Designing a nanobody against a DUF2147 domain-containing protein from Legionellales

Target sequence: MSQIIKLCWGVTIWCLAIGFASAASPLGNWTTIDDVTGKKRAVVRISQARDNTLNATIVRVYAQPGDINKCHKCSGRFKNKPIIGLPFGWGFKQTAANKWTGGRILDPKTGKIYHAQMTLKDNKLYVRGYIGISLIGRTQTWVR

Starting nanobody, numbered sequentially along the chain: EVQLVESGGGLVQAGGSLRLSCVASGITIEDHYIAWYRQPPGNERDWVATIEYTSPIYADSVKGRFTVSRDNAKNTLYLQMNSLEPEDTATYYCWDFENDIWGQGTLVTVSS

The two are predicted to dock like this:
Amino acid sequence: MSQIIKLCWGVTIWCLAIGFASAASPLGNWTTIDDVTGKKRAVVRISQARDNTLNATIVRVYAQPGDINKCHKCSGRFKNKPIIGLPFGWGFKQTAANKWTGGRILDPKTGKIYHAQMTLKDNKLYVRGYIGISLIGRTQTWVR
Amino acid sequence: EVQLVESGGGLVQAGGSLRLSCVASGITIEDHYIAWYRQPPGNERDWVATIEYTSPIYADSVKGRFTVSRDNAKNTLYLQMNSLEPEDTATYYCWDFENDIWGQGTLVTVSS
């Protein structure tokens, strides 16, 4: 009693979805929130320059009484430029999977330029600005 | 040394289309942050659109009607303007952020 079992090799093609674990990207539009009022303040576009640094551009402002529409206190190439369309952040270099450092951010209201960094966590962008090497700074949370 | 020269402006009826050009010299346009602005008669200069390495950005007033593109071989930035409205009447400028240089502008007039 010997049964010859014909093994039909059914090739189960496991489609190896080579899932690239896509790191969350900071690119795109982000809404800034006023720390005091909790209201939307502006929409900012984060984009990548040719040198792979990140830039930030104001694309919308949620107007409030007393708002300025031009960078009156700014200097150089920013002087008297419209706030909407302003490339107010630049030079953010990726230094970790979720962190970009070495950047600059212009405050259009005061004309001051800060050192800055960005940390992406839980689909929020934490943007910290500071002066020189001082550890005294402010962190804003941008949402999308 | 760095120059931006806009062209392609003119008179067009509402609902029409127009393509503007900005020819650059003294820079490689692909390497620069270049933007379109416009100045309506008697008004201040407003941002229209920006082209950068990864994707263009548009002001809300023109989104869906205007398209910015570039031809690196011709060192030229384009602004395709569709569904034109009388409110689009302005002198259109291109601006190079890195050098803070403007073109001379090209006038677009949209009649009703």

All structures and binding effects here are computed predictions, not measurements.

Problem: Is Y53E/E98F predicted to harm or help the complex with the target?

Solution: It is very harmful, so the starting design stays. In the binder's CDR2, Y53 packs against target A49 and R50, while E53 forms a salt bridge with R50 but loses A49. In CDR3, E98 only grazes target R77, and F98 makes a backbone hydrogen bond to it. The new bonds may not repay the lost aromatic packing, though this step cannot separate the two replacements.

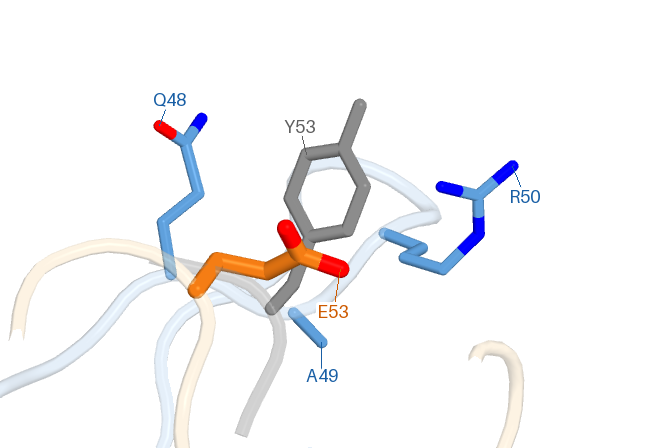
Y53E beside target Q48, A49 and R50, with the old side chain gray, the new one orange and target residues blue. Here and below, any dashes link polar atoms that lie close in one sampled model; the text follows the consensus of the predictions, so the two can differ.

Problem: Predict the effect of E52S/F97I on complex formation.

Solution: Complex formation is predicted to be disfavoured, and the pair is dropped. CDR2's E52 hydrogen-bonds to target S47, whereas the shorter serine finds no lasting partner. CDR3's F97 rests on target R77, F78 and P87. The variant docks differently, with I97 against target V59, I84 and G85 and its backbone bonded to R45.

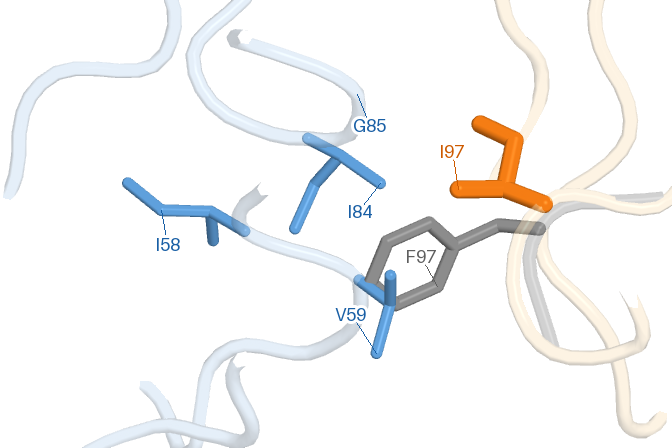
F97I near target I58, V59, I84 and G85, with the old binder laid onto the new pose.

Problem: Would you expect E30D/Y33H to destabilise the complex?

Solution: No, the complex is likely stabilised, and this becomes the best design so far. Both positions lie in CDR1. D30 keeps the salt bridge to target R50 but gives up glutamate's packing there. H33 loses tyrosine's hydrogen bond to target T57 and its packing on P87. These losses do not explain the gain.

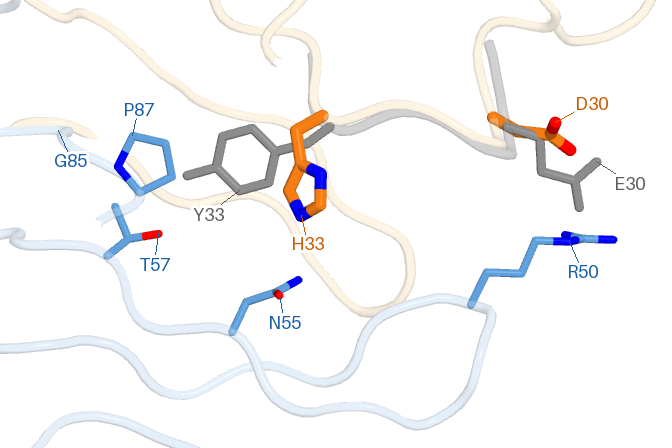
Y33H and E30D with target R50, N55, T57, G85 and P87.

Problem: Is Y53T predicted to bind worse than the best design so far?

Solution: Yes, it is worse and is set aside. The binder's tyrosine lies against target A49 and R50, while threonine only brushes these and Q48. This lone replacement suggests that the large ring provides useful packing that a small side chain cannot.

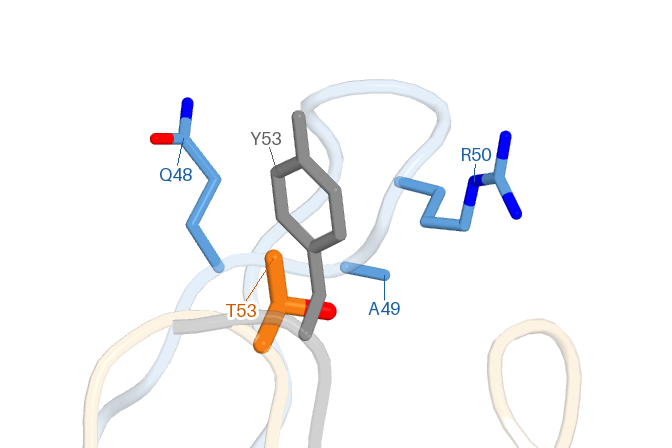
Y53T beside target Q48, A49 and R50.

Problem: Does I57V/D100R harm or help the modelled complex?

Solution: It harms it greatly and is discarded. CDR2's I57 packs on target R45, T57 and V59, and CDR3's D100 lies against target R77 and forms a salt bridge with K81. The variant has no reliable pose. Arginine could be repelled by those positive residues, but the smaller valine may also contribute.

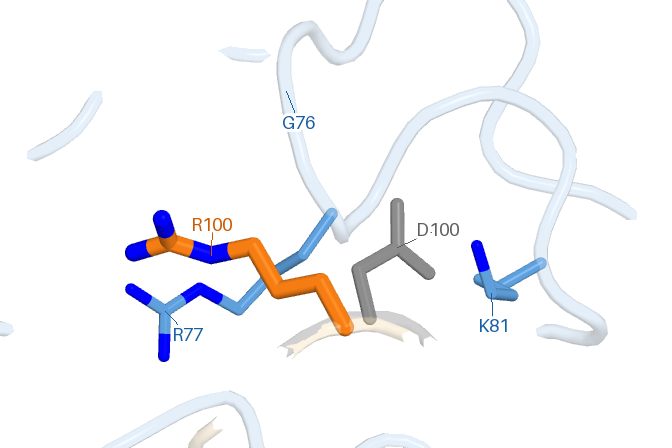
D100R near target G76, R77 and K81, with the variant laid onto the earlier design's pose.

Problem: What is the predicted effect of H33L on complex formation?

Solution: Complex formation is favoured, and L33 joins D30 in the best design so far. Histidine has no steady contact from this CDR1 position, while leucine lightly touches target P87. The binder's E52 also gains packing and a hydrogen bond with target N55. Leucine's nonpolar side chain may suit the proline and help its neighbours settle.

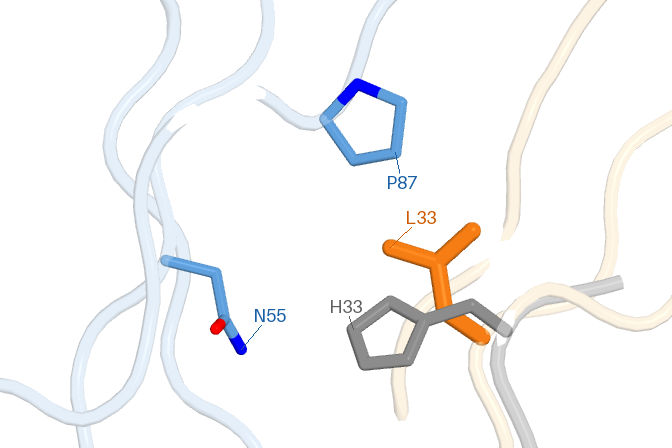
H33L with target N55 and P87.

Problem: Would you expect E52D to weaken the complex?

Solution: No, stability likely stays about the same, and E52 is kept. The shorter aspartate retains the hydrogen bonds to target S47 and N55 but loses packing on Q48, A49 and N55. In possible compensation, the binder's L33 now packs on N55, and its Y53 makes a backbone-to-backbone hydrogen bond with Q48.

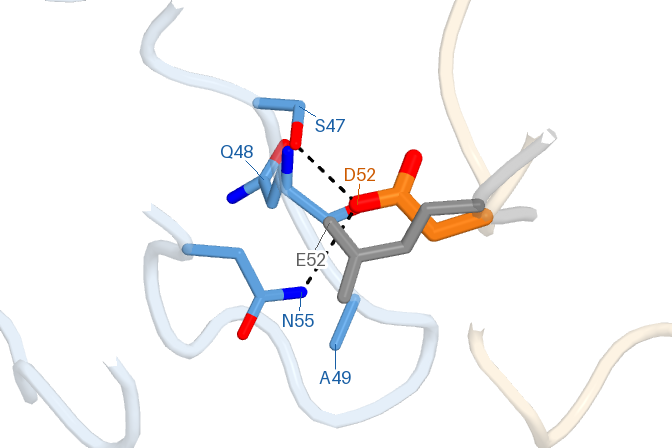
E52D among target S47, Q48, A49 and N55.

Problem: Is Y53A/W95K a worse predicted binder than the best design so far?

Solution: Yes, far worse, so neither replacement is kept. Alanine loses Y53's hold on target A49 and R50. CDR3's W95 packs against target K81 and P87, but the variant adopts another pose, where K95 merely skims target R144. Removing both aromatic rings probably leaves too little to anchor the original arrangement.

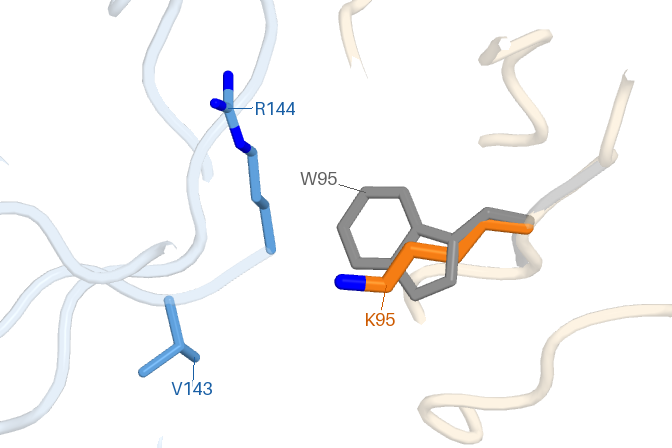
W95K near target V143 and R144, with the old binder laid onto the new pose.

Problem: Is E52R harmful or helpful to the predicted complex?

Solution: Neither; it is roughly neutral and is not adopted. Arginine packs on target A49 but loses glutamate's other contacts, including the hydrogen bonds to S47 and N55. Elsewhere, the binder's F97 gains a backbone hydrogen bond to target R77. Tolerating a charge reversal suggests that position 52 does not need an acid.

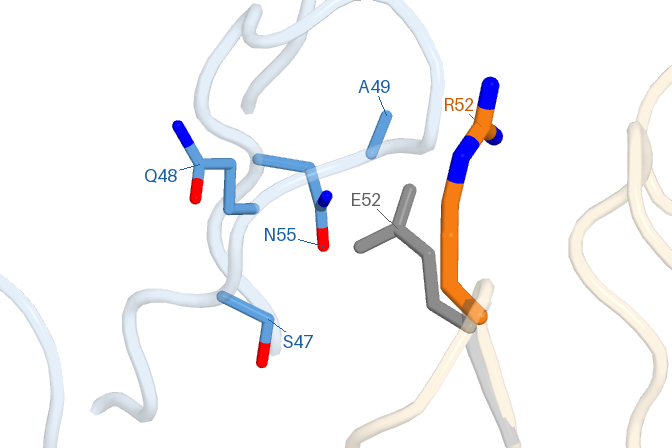
E52R among target S47, Q48, A49 and N55.

Problem: Predict how L33E/Y53D affects complex formation.

Solution: Complex formation is predicted to be strongly disfavoured, and the pair is rejected. The binder's L33 sits just within reach of target P87, and its Y53 covers A49 and R50. With acids at both positions, no dependable pose emerges. Shielding charged groups from water is costly, which could matter at either site.

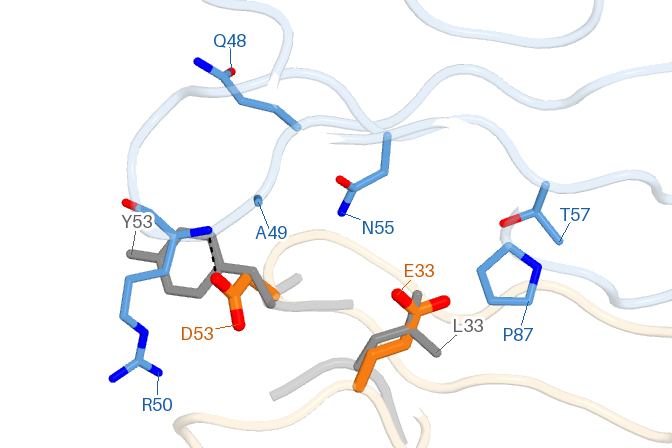
Y53D and L33E with target Q48, A49, R50, N55, T57 and P87.

Problem: Would you expect D31E/S55G to destabilise the complex?

Solution: No, stability is likely little changed, and the best design so far stands. CDR1's D31 forms a salt bridge with target R50, which E31 hardly touches. CDR2's S55 has only a faint contact with target S47, and glycine has no steady one. A new backbone-to-backbone hydrogen bond between binder T54 and target Q48 may offset these losses.

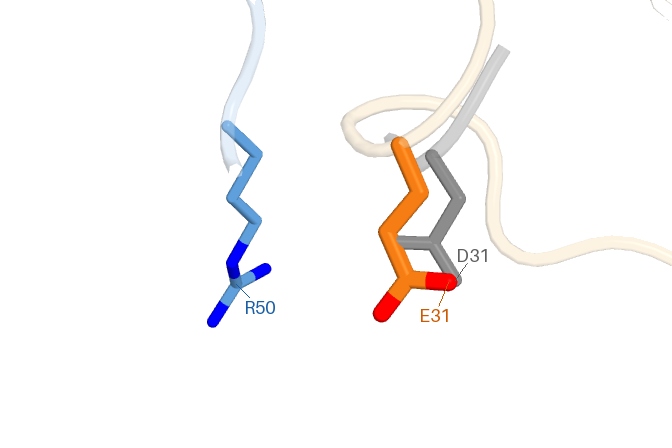
D31E beside target R50.

Problem: Is E98D predicted to bind worse than the best design so far?

Solution: No, it is about equivalent, so E98 stays. Glutamate's glancing contact with target R77 becomes a backbone hydrogen bond from aspartate. The binder's side chain does not make that bond, which may be why its length matters little.

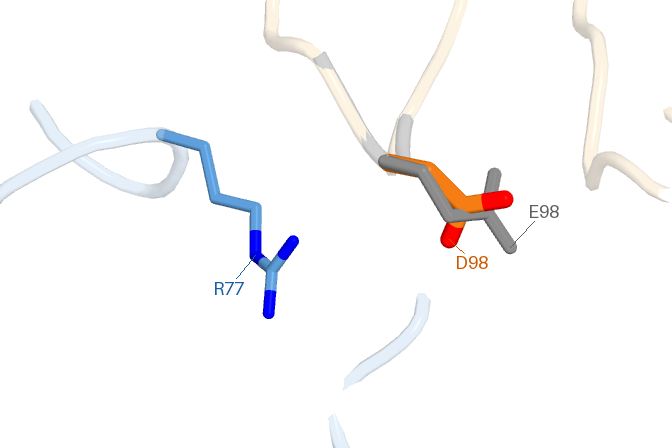
E98D beside target R77.

Problem: Is D100E expected to harm or help the complex?

Solution: It is harmful, and D100 remains. The longer glutamate still packs on target R77 and adds a salt bridge to it and a hydrogen bond to its backbone, but loses aspartate's salt bridge with target K81. The charge is unchanged, so its placement near K81 seems to matter more than extra bonds to R77.

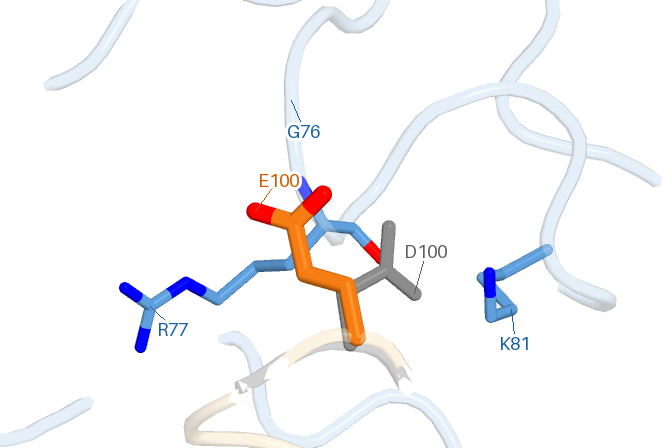
D100E with target G76, R77 and K81.

Problem: What outcome do you predict for D31F/E98D on complex formation?

Solution: Complex formation is predicted to be disfavoured, and the pair is left behind. F31 trades aspartate's salt bridge with target R50 for packing. The binder's D30 loses its own bridge to R50, and its E52 stops packing on target N55, although D98 and F97 gain backbone hydrogen bonds to target R77. Since E98D alone is neutral, D31F is the likelier cause, perhaps by leaving R50 without an acidic partner.

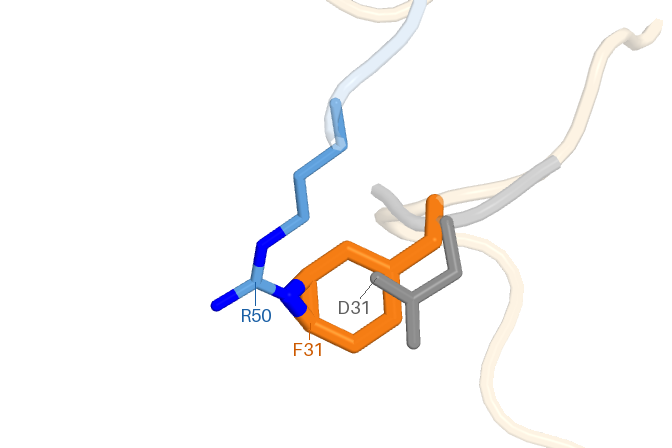
D31F beside target R50.

Problem: Would you expect Y53L/F97L to make the complex less stable?

Solution: Yes, likely much less stable, so both are discarded. The binder's Y53 packs on target A49 and R50, and its F97 on R77, F78 and P87. The double leucine variant yields no trustworthy pose. Being hydrophobic is apparently not enough at one or both sites, where flat rings may fit better against arginine.

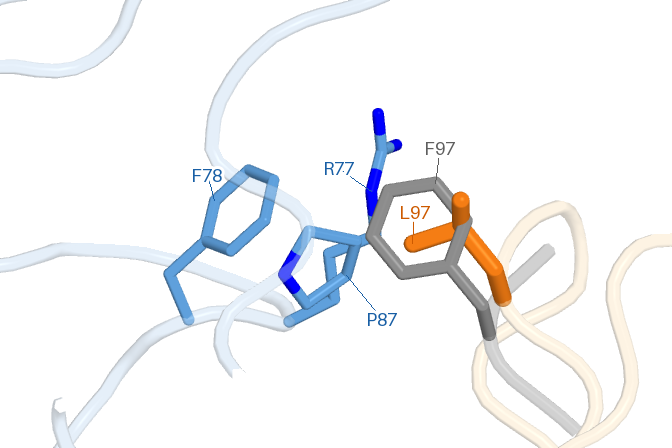
F97L near target R77, F78 and P87.

Problem: Is E52I/F97W predicted to bind worse than the best design so far?

Solution: No, it is better, and both replacements are carried forward. I52 gives up glutamate's hydrogen bonds but packs against target S47, A49 and N55. W97 keeps phenylalanine's contacts with target R77, F78 and P87, adds a backbone hydrogen bond to R77, and reaches target W90. Broader nonpolar packing is a plausible reason, though neither replacement is tested alone.

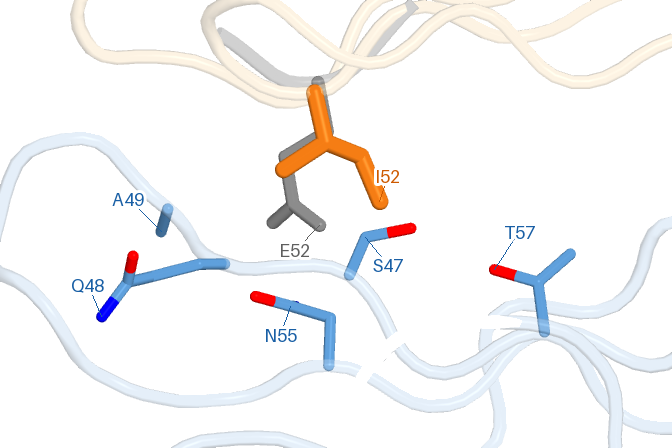
E52I among target S47, Q48, A49, N55 and T57.

Problem: Does I57V/W95F help or harm the predicted complex?

Solution: It harms it and is not kept. The binder's V57 holds on to target R45 but loses T57 and V59, while F95 keeps target K81 but loses P87. Binder I52 also slips off target A49 and N55, and W97 gains K81 but leaves W90. The two smaller side chains seem to loosen packing across the interface.

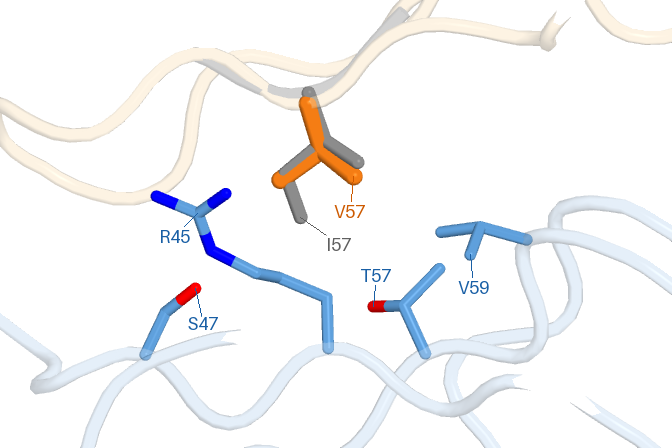
I57V with target R45, S47, T57 and V59.

The best design overall carries E30D/Y33L/E52I/F97W and is predicted to bind far better than the start, with a confidently modelled interface.

Final sequence: EVQLVESGGGLVQAGGSLRLSCVASGITIDDHLIAWYRQPPGNERDWVATIIYTSPIYADSVKGRFTVSRDNAKNTLYLQMNSLEPEDTATYYCWDWENDIWGQGTLVTVSS

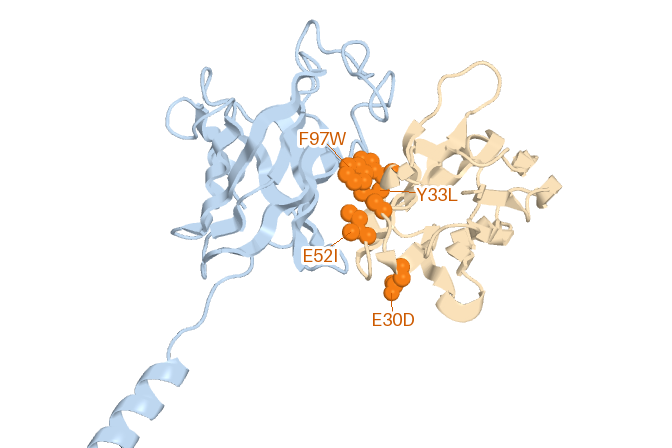
The whole final complex, with the target pale blue, the binder pale orange and side chains that differ from the start as orange spheres.

Against this target, the predictions favour large aromatic and nonpolar side chains flanked by well-placed acids. The binder's Y53 covers target A49 and R50, while W95 and W97 share P87 and extend over K81, R77, F78 and W90. Leucine suits binder position 33 beside P87, and isoleucine fits at 57 against target R45, T57 and V59. Position 52 accepts either charge and holds isoleucine in the best design. Aspartates at binder positions 30 and 31 pair with target R50, and D100 pairs with K81.

The binder's framework also makes contacts, none of them tested by replacement: Y37 with target P82, W47 with V59, I84 and G85, W102 with K81, and salt bridges from E44 to K70 and D60 to R60.

The predictions argue most directly against a small side chain at binder position 53 and a longer acid at 100. Paired replacements also caution against shrinking 57, 95 or 97, or putting phenylalanine at 31, an acid at 33 or a positive charge at 100. An added hydrogen bond or salt bridge does not by itself signal a better predicted binder.